# Reading an antibody interface on a Holophaga monooxygenase

An aspartate in a loop is the most distinctive feature of this site: an acidic side chain with alanines on either side, an arginine close by, and helix and strand residues, many of them nonpolar, around it. The target is an antibiotic biosynthesis monooxygenase from Holophaga, and the sequence shown may be one domain of it. The binder is an antibody Fv made of a VH and a VL chain.

Target sequence: MIAIVANLHARPGEAPGLEAALRTMVRESCQEPGTLAYGFCREGDAFVVTEYYADESACKAHSEGPALKAFFGKAAPLLADAPVIFQAPLVDGFGFGAPKAH

Starting design: VH: QVQLQESGPGLVKPSETLSLTCTVSGYSFSPKDYGGWIRQPPGKGLEWIGSIIYGALDFYNPSLKTRVTISVDTSKNQFSLKLSSVTAADTAVYYCARVNVREIPGSKGTSTYIDIWGQGTMVTVSS VL: QSALTQPPSASGSPGQSVTISCTGTSSDSDYLDSVSWYQQHPGKAPKLMIYEASKRSSGVPDRFSGSKSGNTASLTVSGLQAEDEADYYCSSKGDDKTIVFGGGTKLTVL

Residues are numbered sequentially along each chain. The structures here are models, and each change in binding is a prediction that nobody has measured.

The aspartate is the target's D81, in the loop that runs from L79 to P83. In the starting design, VL K93 forms a salt bridge with it, while VL D96 pairs with the target's R11. VH covers the rest: CDR-H1 and CDR-H2 lie over helix residues such as S63, L68 and F72 and over strand residue I85, and CDR-H3 reaches N7, H9 and V84. Each mutant below is built on the best design so far and compared with it.

## 1. VH P31->M/A56->Y/R102->I/T110->Y

Four VH substitutions come together. In CDR-H1, P31 contacts the target's Q87. In CDR-H2, A56 rests on K69. In CDR-H3, T110 touches D81, and R102 makes only marginal contact with V84.

Predicted binding is weaker, so the starting design remains the best design so far. This happens even though contacts are added. Y56 reaches L68, K69 and F72, and its side chain hydrogen-bonds to the backbone of S63. Y110 spreads over N7, H9, D81 and V84. M31 trades Q87 for S63, and I102 changes little. The visible cost is at VH E103, which loses both its packing and its hydrogen bond with H9. Perhaps the bulky tyrosine at 110 crowds E103 out, though the four substitutions cannot be separated.

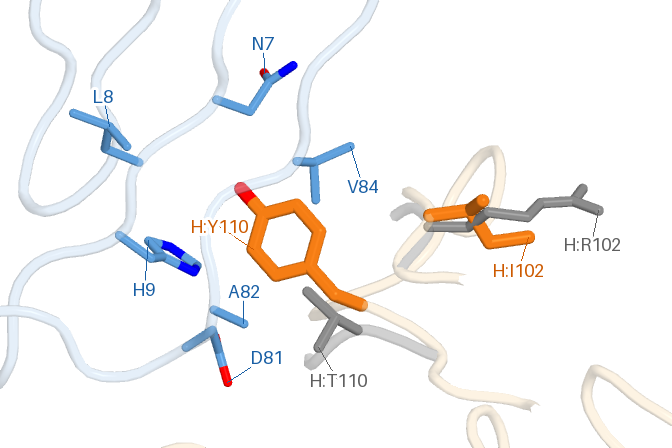
Close-up of VH T110->Y and R102->I near the target's H9, D81 and V84, with the old side chains gray, the new ones orange and the target's residues blue. Dashes in these pictures mark polar contacts in a single prediction; the text counts only contacts that most of the models share.

## 2. VH L57->V/V101->Y/T110->K

L57, in CDR-H2, sits against the target's F72 and P83. The other two substitutions are in CDR-H3, where V101 contacts A82 and T110 contacts D81.

The model predicts a large loss in binding, and the starting design stays in place. V57 keeps F72 but gives up P83, as might be expected of a shorter side chain. Y101 still meets A82. K110 still touches D81, but no salt bridge appears in spite of the opposite charges. Nearby, VH Y54 lets go of L68, F72 and I85, while A56 picks up F72. Which substitution does the most harm is not resolved.

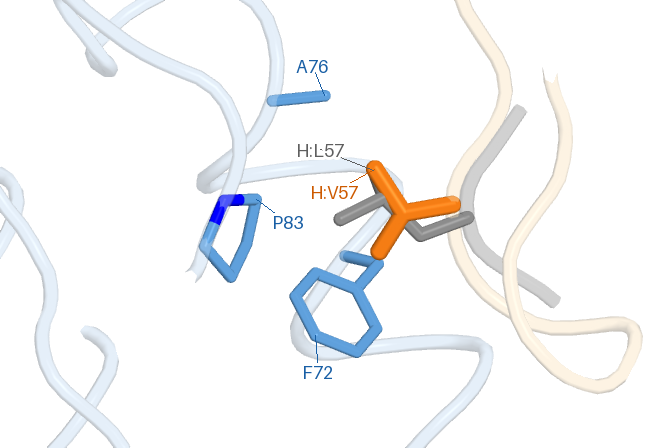
Close-up of VH L57->V beside the target's F72, A76 and P83.

## 3. VH K32->F/Y34->D with VL K97->N

Two CDR-H1 residues and one in CDR-L3 change. VH K32 lies along I85 and Q87. VH Y34 packs on A82, and its side chain hydrogen-bonds to the backbone of P83. VL K97 touches L79, D81 and A82 and hydrogen-bonds through its side chain to the backbone of L79, but its positive charge also sits near R11.

This mutant is predicted to bind much more weakly, and it is not carried forward. The model finds no reliable placement for it, so there are no new contacts to read. One plausible factor is the exchange of a large aromatic tyrosine for a small, charged aspartate at 34, but the test does not isolate it.

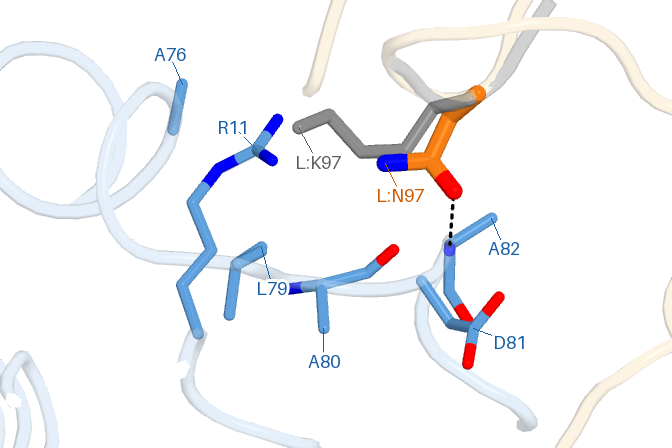
Close-up of VL K97->N among the target's R11, L79, D81 and A82.

## 4. VH Y34->F/F59->W with VL K93->R

Y34 again loses its identity, this time to a residue that keeps the ring. In CDR-H2, F59 packs on the target's A82 and P83. In CDR-L3, K93 holds the salt bridge with D81, and arginine preserves its positive charge.

Again the predicted loss is large, and the best design so far is unchanged. The model cannot place this mutant with confidence either. Phenylalanine has no hydroxyl, so F34 cannot make the side-chain hydrogen bond to the backbone of P83, which may contribute. The larger tryptophan at 59 and the arginine at 93 remain possible causes too.

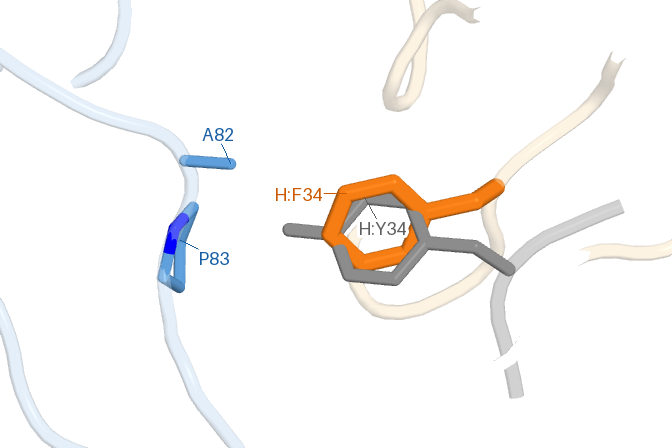
Close-up of VH Y34->F beside the target's A82 and P83.

## 5. VH P31->E/Y34->G/E103->T/T110->F

Here the substitutions span CDR-H1 and CDR-H3. P31 contacts Q87, and Y34 makes its usual contacts with A82 and P83. E103 packs on N7, H9 and V84 and hydrogen-bonds to H9. T110 rests on D81.

Predicted binding falls sharply, and the starting design is kept. With no dependable pose, what the new residues touch is unknown. Glycine has no side chain with which to replace tyrosine's contacts, so Y34->G is a reasonable suspect, but only one of four.

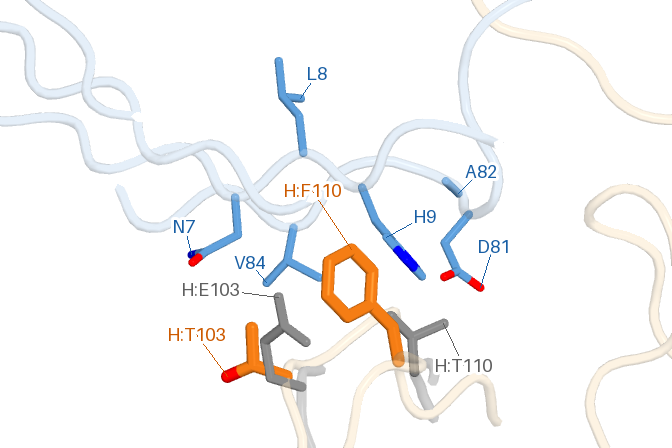
Close-up of VH T110->F and E103->T near the target's N7, H9, D81 and V84.

## 6. VH I53->L/E103->F

I53, in CDR-H2, packs on the target's I85. E103, in CDR-H3, lies against N7, H9 and V84 and hydrogen-bonds to H9.

The result is a predicted gain, and this mutant becomes the best design so far. L53 holds on to I85. F103 gives up H9 entirely but keeps N7 and V84, and an uncharged aromatic side chain probably suits V84 better than a glutamate does. VH L57 also gains A76. Y54 loses L68, F72 and I85, the same contacts it loses in the L57->V mutant, so that loss alone need not ruin a design. The two substitutions share the credit.

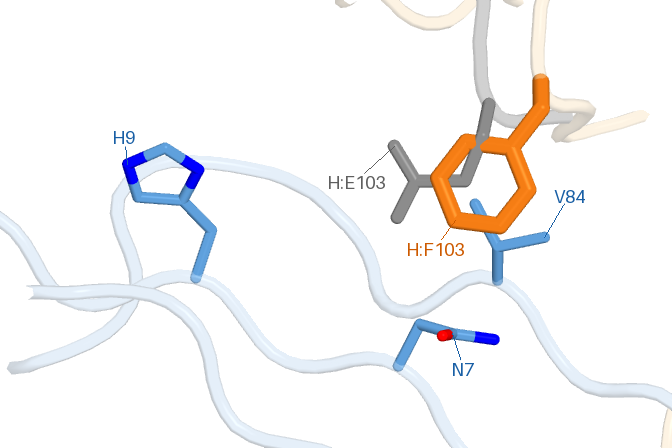
Close-up of VH E103->F beside the target's N7, H9 and V84.

## 7. VH S30->L/P31->L/L57->R/V101->Q

In the new best design, S30 only grazes Q87, and P31 contacts S63 and Q87. L57 sits on F72, A76 and P83, while V101 meets A82.

Predicted binding is far weaker, and the mutant is dropped. The model does not settle on a pose for it. The likeliest problem is R57, which brings a positive charge to a patch made of F72, A76 and P83, though three other substitutions accompany it.

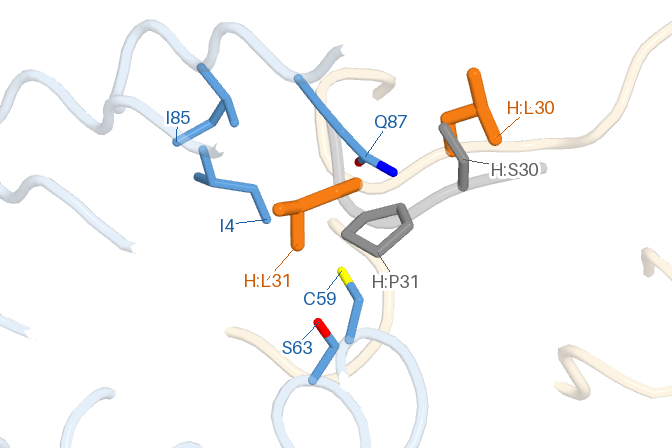
Close-up of VH P31->L and S30->L near the target's S63, I85 and Q87, with the mutant laid onto the earlier design's pose.

## 8. VH F59->Y/T110->I with VL K93->L

F59 packs on A82 and P83, T110 now touches V84, and VL K93 keeps its salt bridge with D81. The VH substitutions are modest: one adds a hydroxyl, and the other swaps a small polar side chain for a larger nonpolar one. The VL substitution removes a charge.

A large predicted loss follows, and the best design so far stands. Once more there is no trustworthy pose. Leucine cannot pair with D81, which makes K93->L a natural suspect, but this mutant alone cannot establish that.

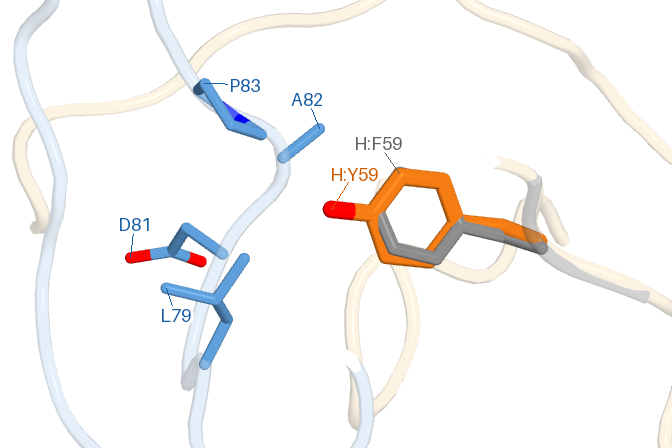
Close-up of VH F59->Y near the target's D81, A82 and P83, with the mutant laid onto the earlier design's pose.

## 9. VH S30->A/P31->I/A56->L/Y113->F

S30 grazes Q87, P31 contacts S63 and Q87, and A56 touches L68 and F72. Y113, in CDR-H3, has no lasting contact with the target.

Predicted binding is stronger, and all four substitutions are carried forward. L56 covers L68, K69 and F72, and its larger nonpolar side chain probably suits L68 and F72 better than alanine does. I31 keeps S63 but releases Q87. A30 still only grazes Q87, and F113 remains away from the target. Elsewhere, VH Y54 gains E64. VL K97 gains A82 but loses its packing on L79 and a side-chain hydrogen bond to the backbone of A76. The gain belongs to the set, not to L56 alone.

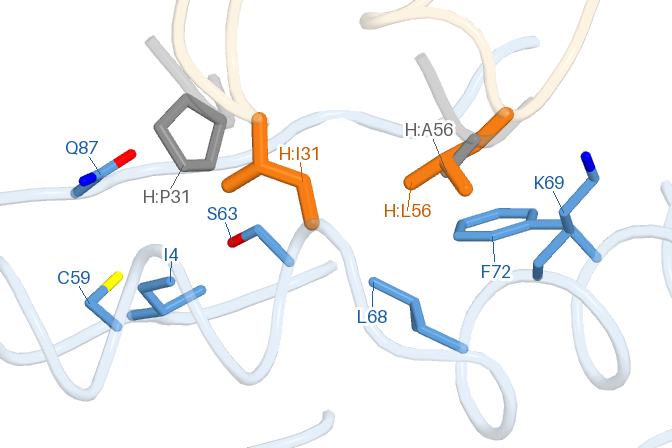
Close-up of VH P31->I and A56->L near the target's S63, L68, K69 and F72.

## 10. VH F59->Y/T110->I with VL K97->N

The two VH substitutions from mutant 8 return on the improved background, now paired with a different VL substitution. F59 packs on A82, and T110 barely meets V84. VL K97 touches A80, D81 and A82 and hydrogen-bonds through its side chain to the backbone of L79, with its charge still close to R11.

This combination brings a further predicted gain, and it becomes the best design so far. Y59 keeps A82, and I110 now packs on both D81 and V84. N97 holds D81 and A82, and its side chain hydrogen-bonds to the backbones of A80 and A82. Replacing lysine with neutral asparagine also removes a like charge near R11, a likely benefit. VH V101 loses A82. Since F59->Y and T110->I are tolerated here, suspicion over mutant 8 shifts toward K93->L, although the backgrounds differ.

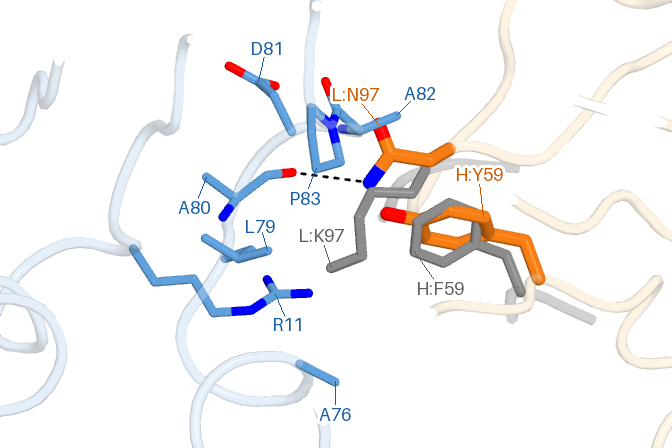
Close-up of VL K97->N and VH F59->Y near the target's R11, A80, D81 and A82.

## 11. VH Y34->V/R102->W with VL D96->Y

Y34 packs on A82 and hydrogen-bonds to the backbone of P83, R102 hardly reaches V84, and VL D96 forms the salt bridge with R11.

Predicted binding drops by a large margin, and the best design so far is retained. V34 has no steady contact. W102 does pack on V84 and F86, and Y96 finds L79, a side-chain hydrogen bond to the backbone of A76 and a backbone-to-backbone one with A80. VL K93 regains its salt bridge with D81. Against this, VL N97 loses D81 and both of its hydrogen bonds. The loss of the charge pair with R11 probably matters, but so may the loss of Y34.

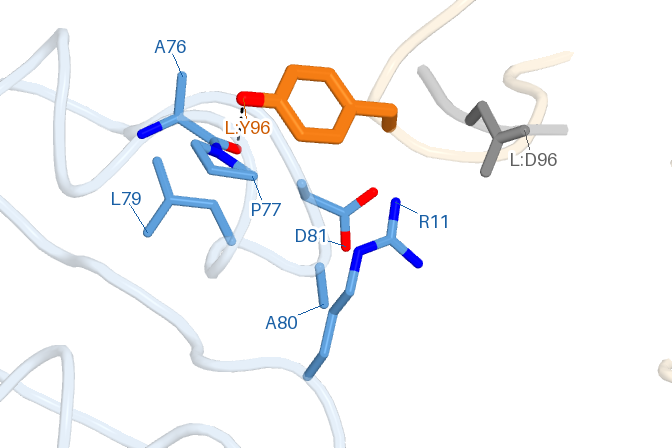
Close-up of VL D96->Y near the target's R11, A76, L79 and A80.

## 12. VH I31->M/K32->T/L56->Q with VL N97->R

I31 contacts S63 and I85, K32 lies on I85 and Q87, and L56 covers L68, K69 and F72. VL N97 packs on D81 and A82 and hydrogen-bonds to the backbones of A80 and A82.

The model again predicts much weaker binding, so none of these substitutions is kept. M31 just grazes Q87, T32 holds its old contacts, and Q56 retains only K69. R97 packs on A80, D81 and A82 and hydrogen-bonds through its side chain to the backbones of A76 and L79. It also places a positive charge near R11 again, a plausible penalty. VL K93 recovers its salt bridge with D81, which does not rescue the mutant.

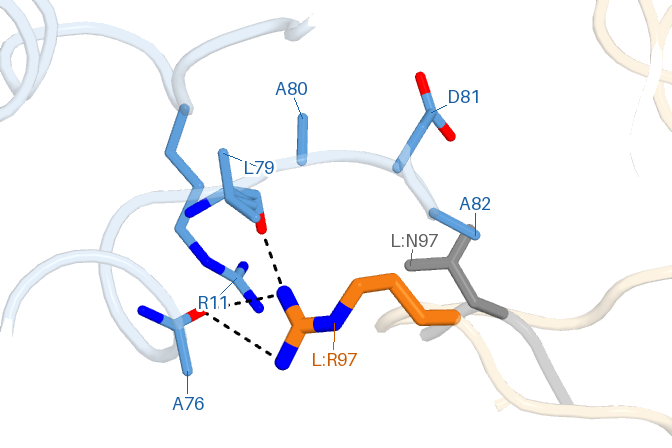
Close-up of VL N97->R among the target's R11, L79, A80 and D81.

## 13. VH K108->R with VL S29->V/V35->M

All three residues lie away from the target: K108 in CDR-H3, and S29 and V35 in CDR-L1. None has a steady contact with it.

Predicted binding is essentially unchanged, and the best design so far stays. The new side chains make no steady contact either, which fits the flat result.

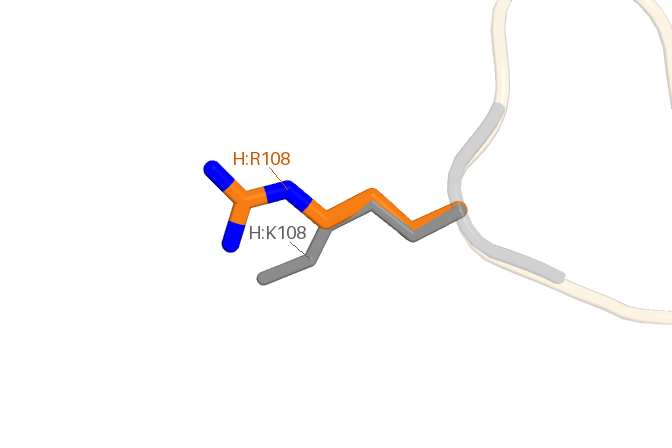
Close-up of VH K108->R, with no target residue close enough to be drawn.

## 14. VH G109->K with VL A53->V/D95->E

G109 is in CDR-H3, A53 in CDR-L2 and D95 in CDR-L3. Again, none of them steadily touches the target.

The prediction barely moves, and nothing is carried forward. K109 adds a long, charged side chain, yet it finds no steady partner on the target, and neither do V53 and E95.

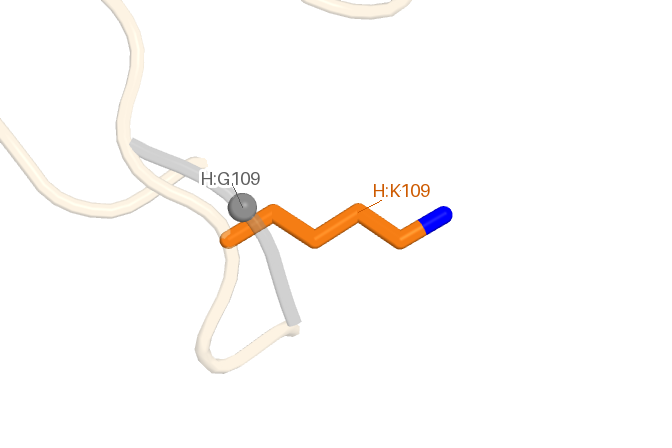
Close-up of VH G109->K, with no target residue close enough to be drawn.

## 15. VH K108->R with VL L32->M

K108->R returns, this time beside a CDR-L1 substitution. Neither K108 nor L32 has a lasting contact with the target.

Predicted binding is level with that of the best design so far, which is kept. R108 and M32 both stay clear of the target, so the contacts offer no reason to expect a change.

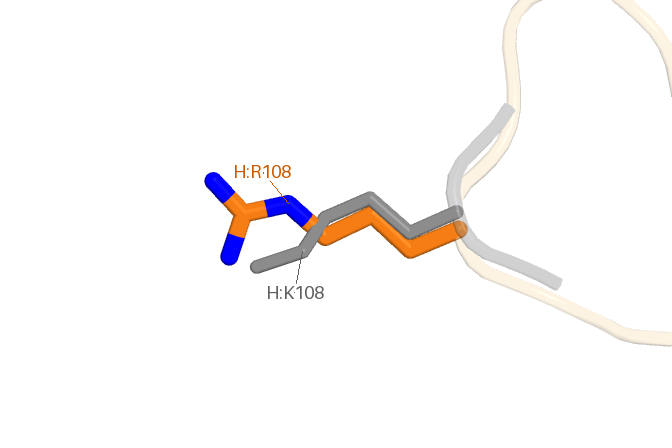
Close-up of VH K108->R, with no target residue close enough to be drawn.

## 16. VH N100->Q with VL K93->L

N100, in CDR-H3, has no steady contact. VL K93 makes only a marginal one with D81 in this design.

There is a predicted loss, and the best design so far remains. L93 has no lasting contact, and Q100 gains none, while VH I110 adds A82. Removing a positive charge near D81 may be the cause, but the contacts lost are too slight to explain the result fully.

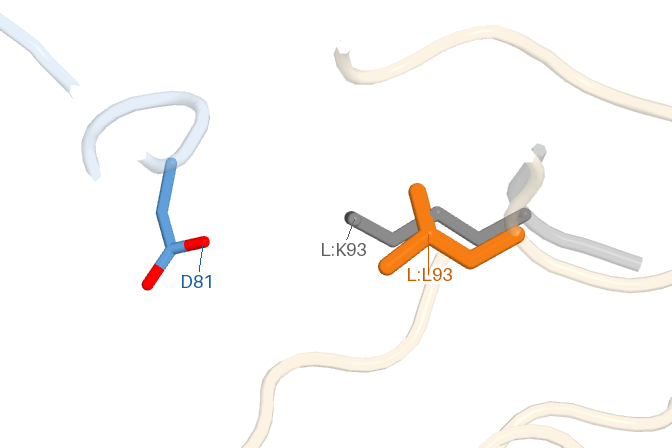
Close-up of VL K93->L beside the target's D81.

## 17. VH A30->E/I31->L/K32->Y/Y34->V

CDR-H1 changes at four places. A30 grazes Q87, I31 contacts S63 and I85, K32 lies on I85 and Q87, and Y34 holds A82 and the backbone of P83.

Predicted binding is much weaker, and the mutant is set aside. E30 lands near the target's E56, where like charges probably repel. L31 swaps I85 for L68, Y32 keeps I85 but not Q87, and V34 again has no steady contact. L53 loses I85 and Y54 loses its packing on E64. L57 gains L79 and VL K93 regains its salt bridge with D81, without offsetting the loss.

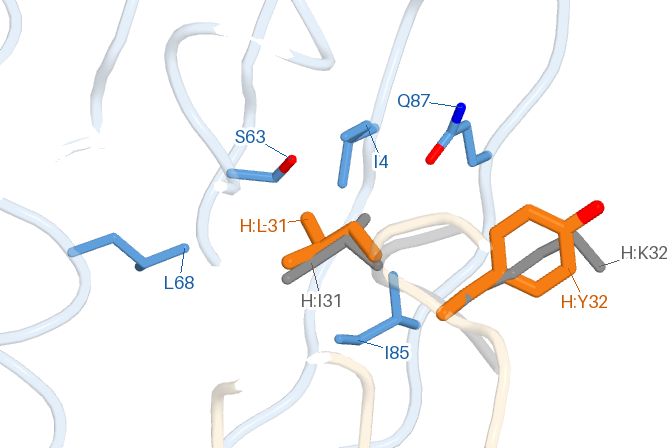
Close-up of VH I31->L and K32->Y near the target's S63, L68, I85 and Q87.

## 18. VH F103->A/I110->H with VL N97->V

F103 packs on N7 and V84, and I110 on D81 and V84. VL N97 contacts D81 and A82 and hydrogen-bonds to the backbones of A80 and A82.

A large predicted loss results, and the best design so far is unchanged. H110 keeps D81 and V84 and adds two hydrogen bonds, one from its own backbone to D81 and one from its side chain to the backbone of A82. V97 keeps its packing but not its hydrogen bonds. A103 barely reaches V84, and so small a side chain probably leaves much of F103's contact area empty.

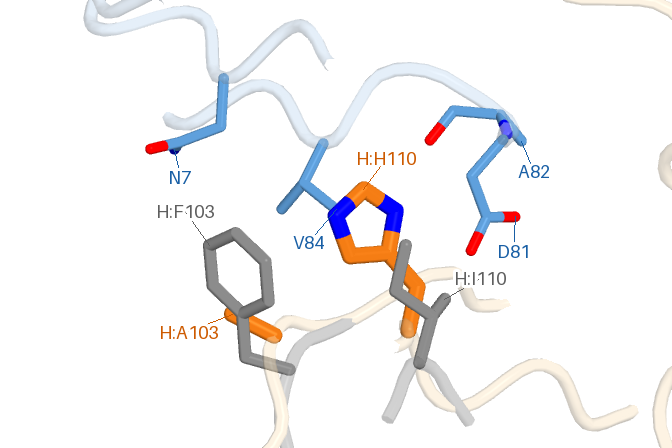
Close-up of VH I110->H and F103->A near the target's N7, D81, A82 and V84.

## The best design overall

The mutant from section 10 is the overall best, with predicted binding far stronger than that of the starting design.

Final design: VH: QVQLQESGPGLVKPSETLSLTCTVSGYSFAIKDYGGWIRQPPGKGLEWIGSILYGLLDYYNPSLKTRVTISVDTSKNQFSLKLSSVTAADTAVYYCARVNVRFIPGSKGISTFIDIWGQGTMVTVSS VL: QSALTQPPSASGSPGQSVTISCTGTSSDSDYLDSVSWYQQHPGKAPKLMIYEASKRSSGVPDRFSGSKSGNTASLTVSGLQAEDEADYYCSSKGDDNTIVFGGGTKLTVL

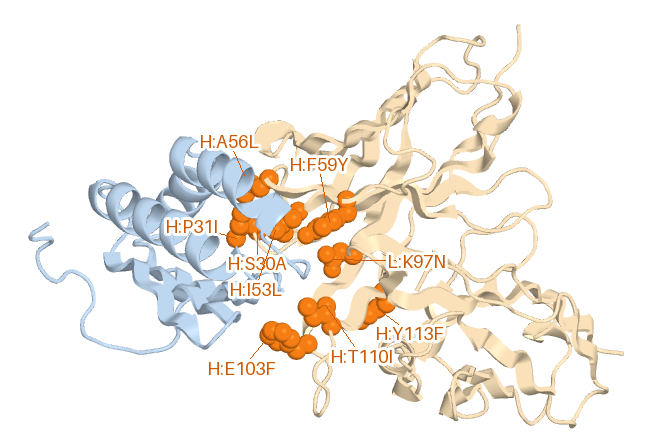
The whole final complex, with the target pale blue, the binder pale orange and the side chains that differ from the start shown as orange spheres.

## What this target wants from a binder

The predictions favor a nonpolar VH surface over the helix and strand residues, with a few well-placed polar contacts around the loop. In CDR-H2, leucine at 56 suits L68 and F72; tyrosine and glutamine there appear only in weaker mutants. Leucine at 57 is worth keeping against F72, A76 and P83, since both valine and arginine accompany large losses. In CDR-H3, phenylalanine at 103 looks better than glutamate, threonine or alanine beside N7 and V84. Isoleucine at 110 is part of the best design but also of one poor mutant, so its value depends on its companions.

VH Y34 deserves the most caution. Aspartate, phenylalanine, glycine and valine all coincide with large predicted losses, which favors keeping both the ring and the hydroxyl. VH K32 is also best left alone on this evidence, and isoleucine is the only replacement at 31 found in an improved mutant.

Around the loop, charge matters. VL D96 should stay acidic to pair with R11. At VL 97, neutral asparagine looks preferable to lysine or arginine near R11, although it also appears in one poor mutant. Keeping lysine at VL 93 near D81 seems prudent, but its salt bridge returns in several weak mutants and is clearly not sufficient. Substitutions away from the target, such as those at VH 108 and 109, change little.

Nearly all of these lessons come from substitutions made together, so they are guides for the next design, not settled rules.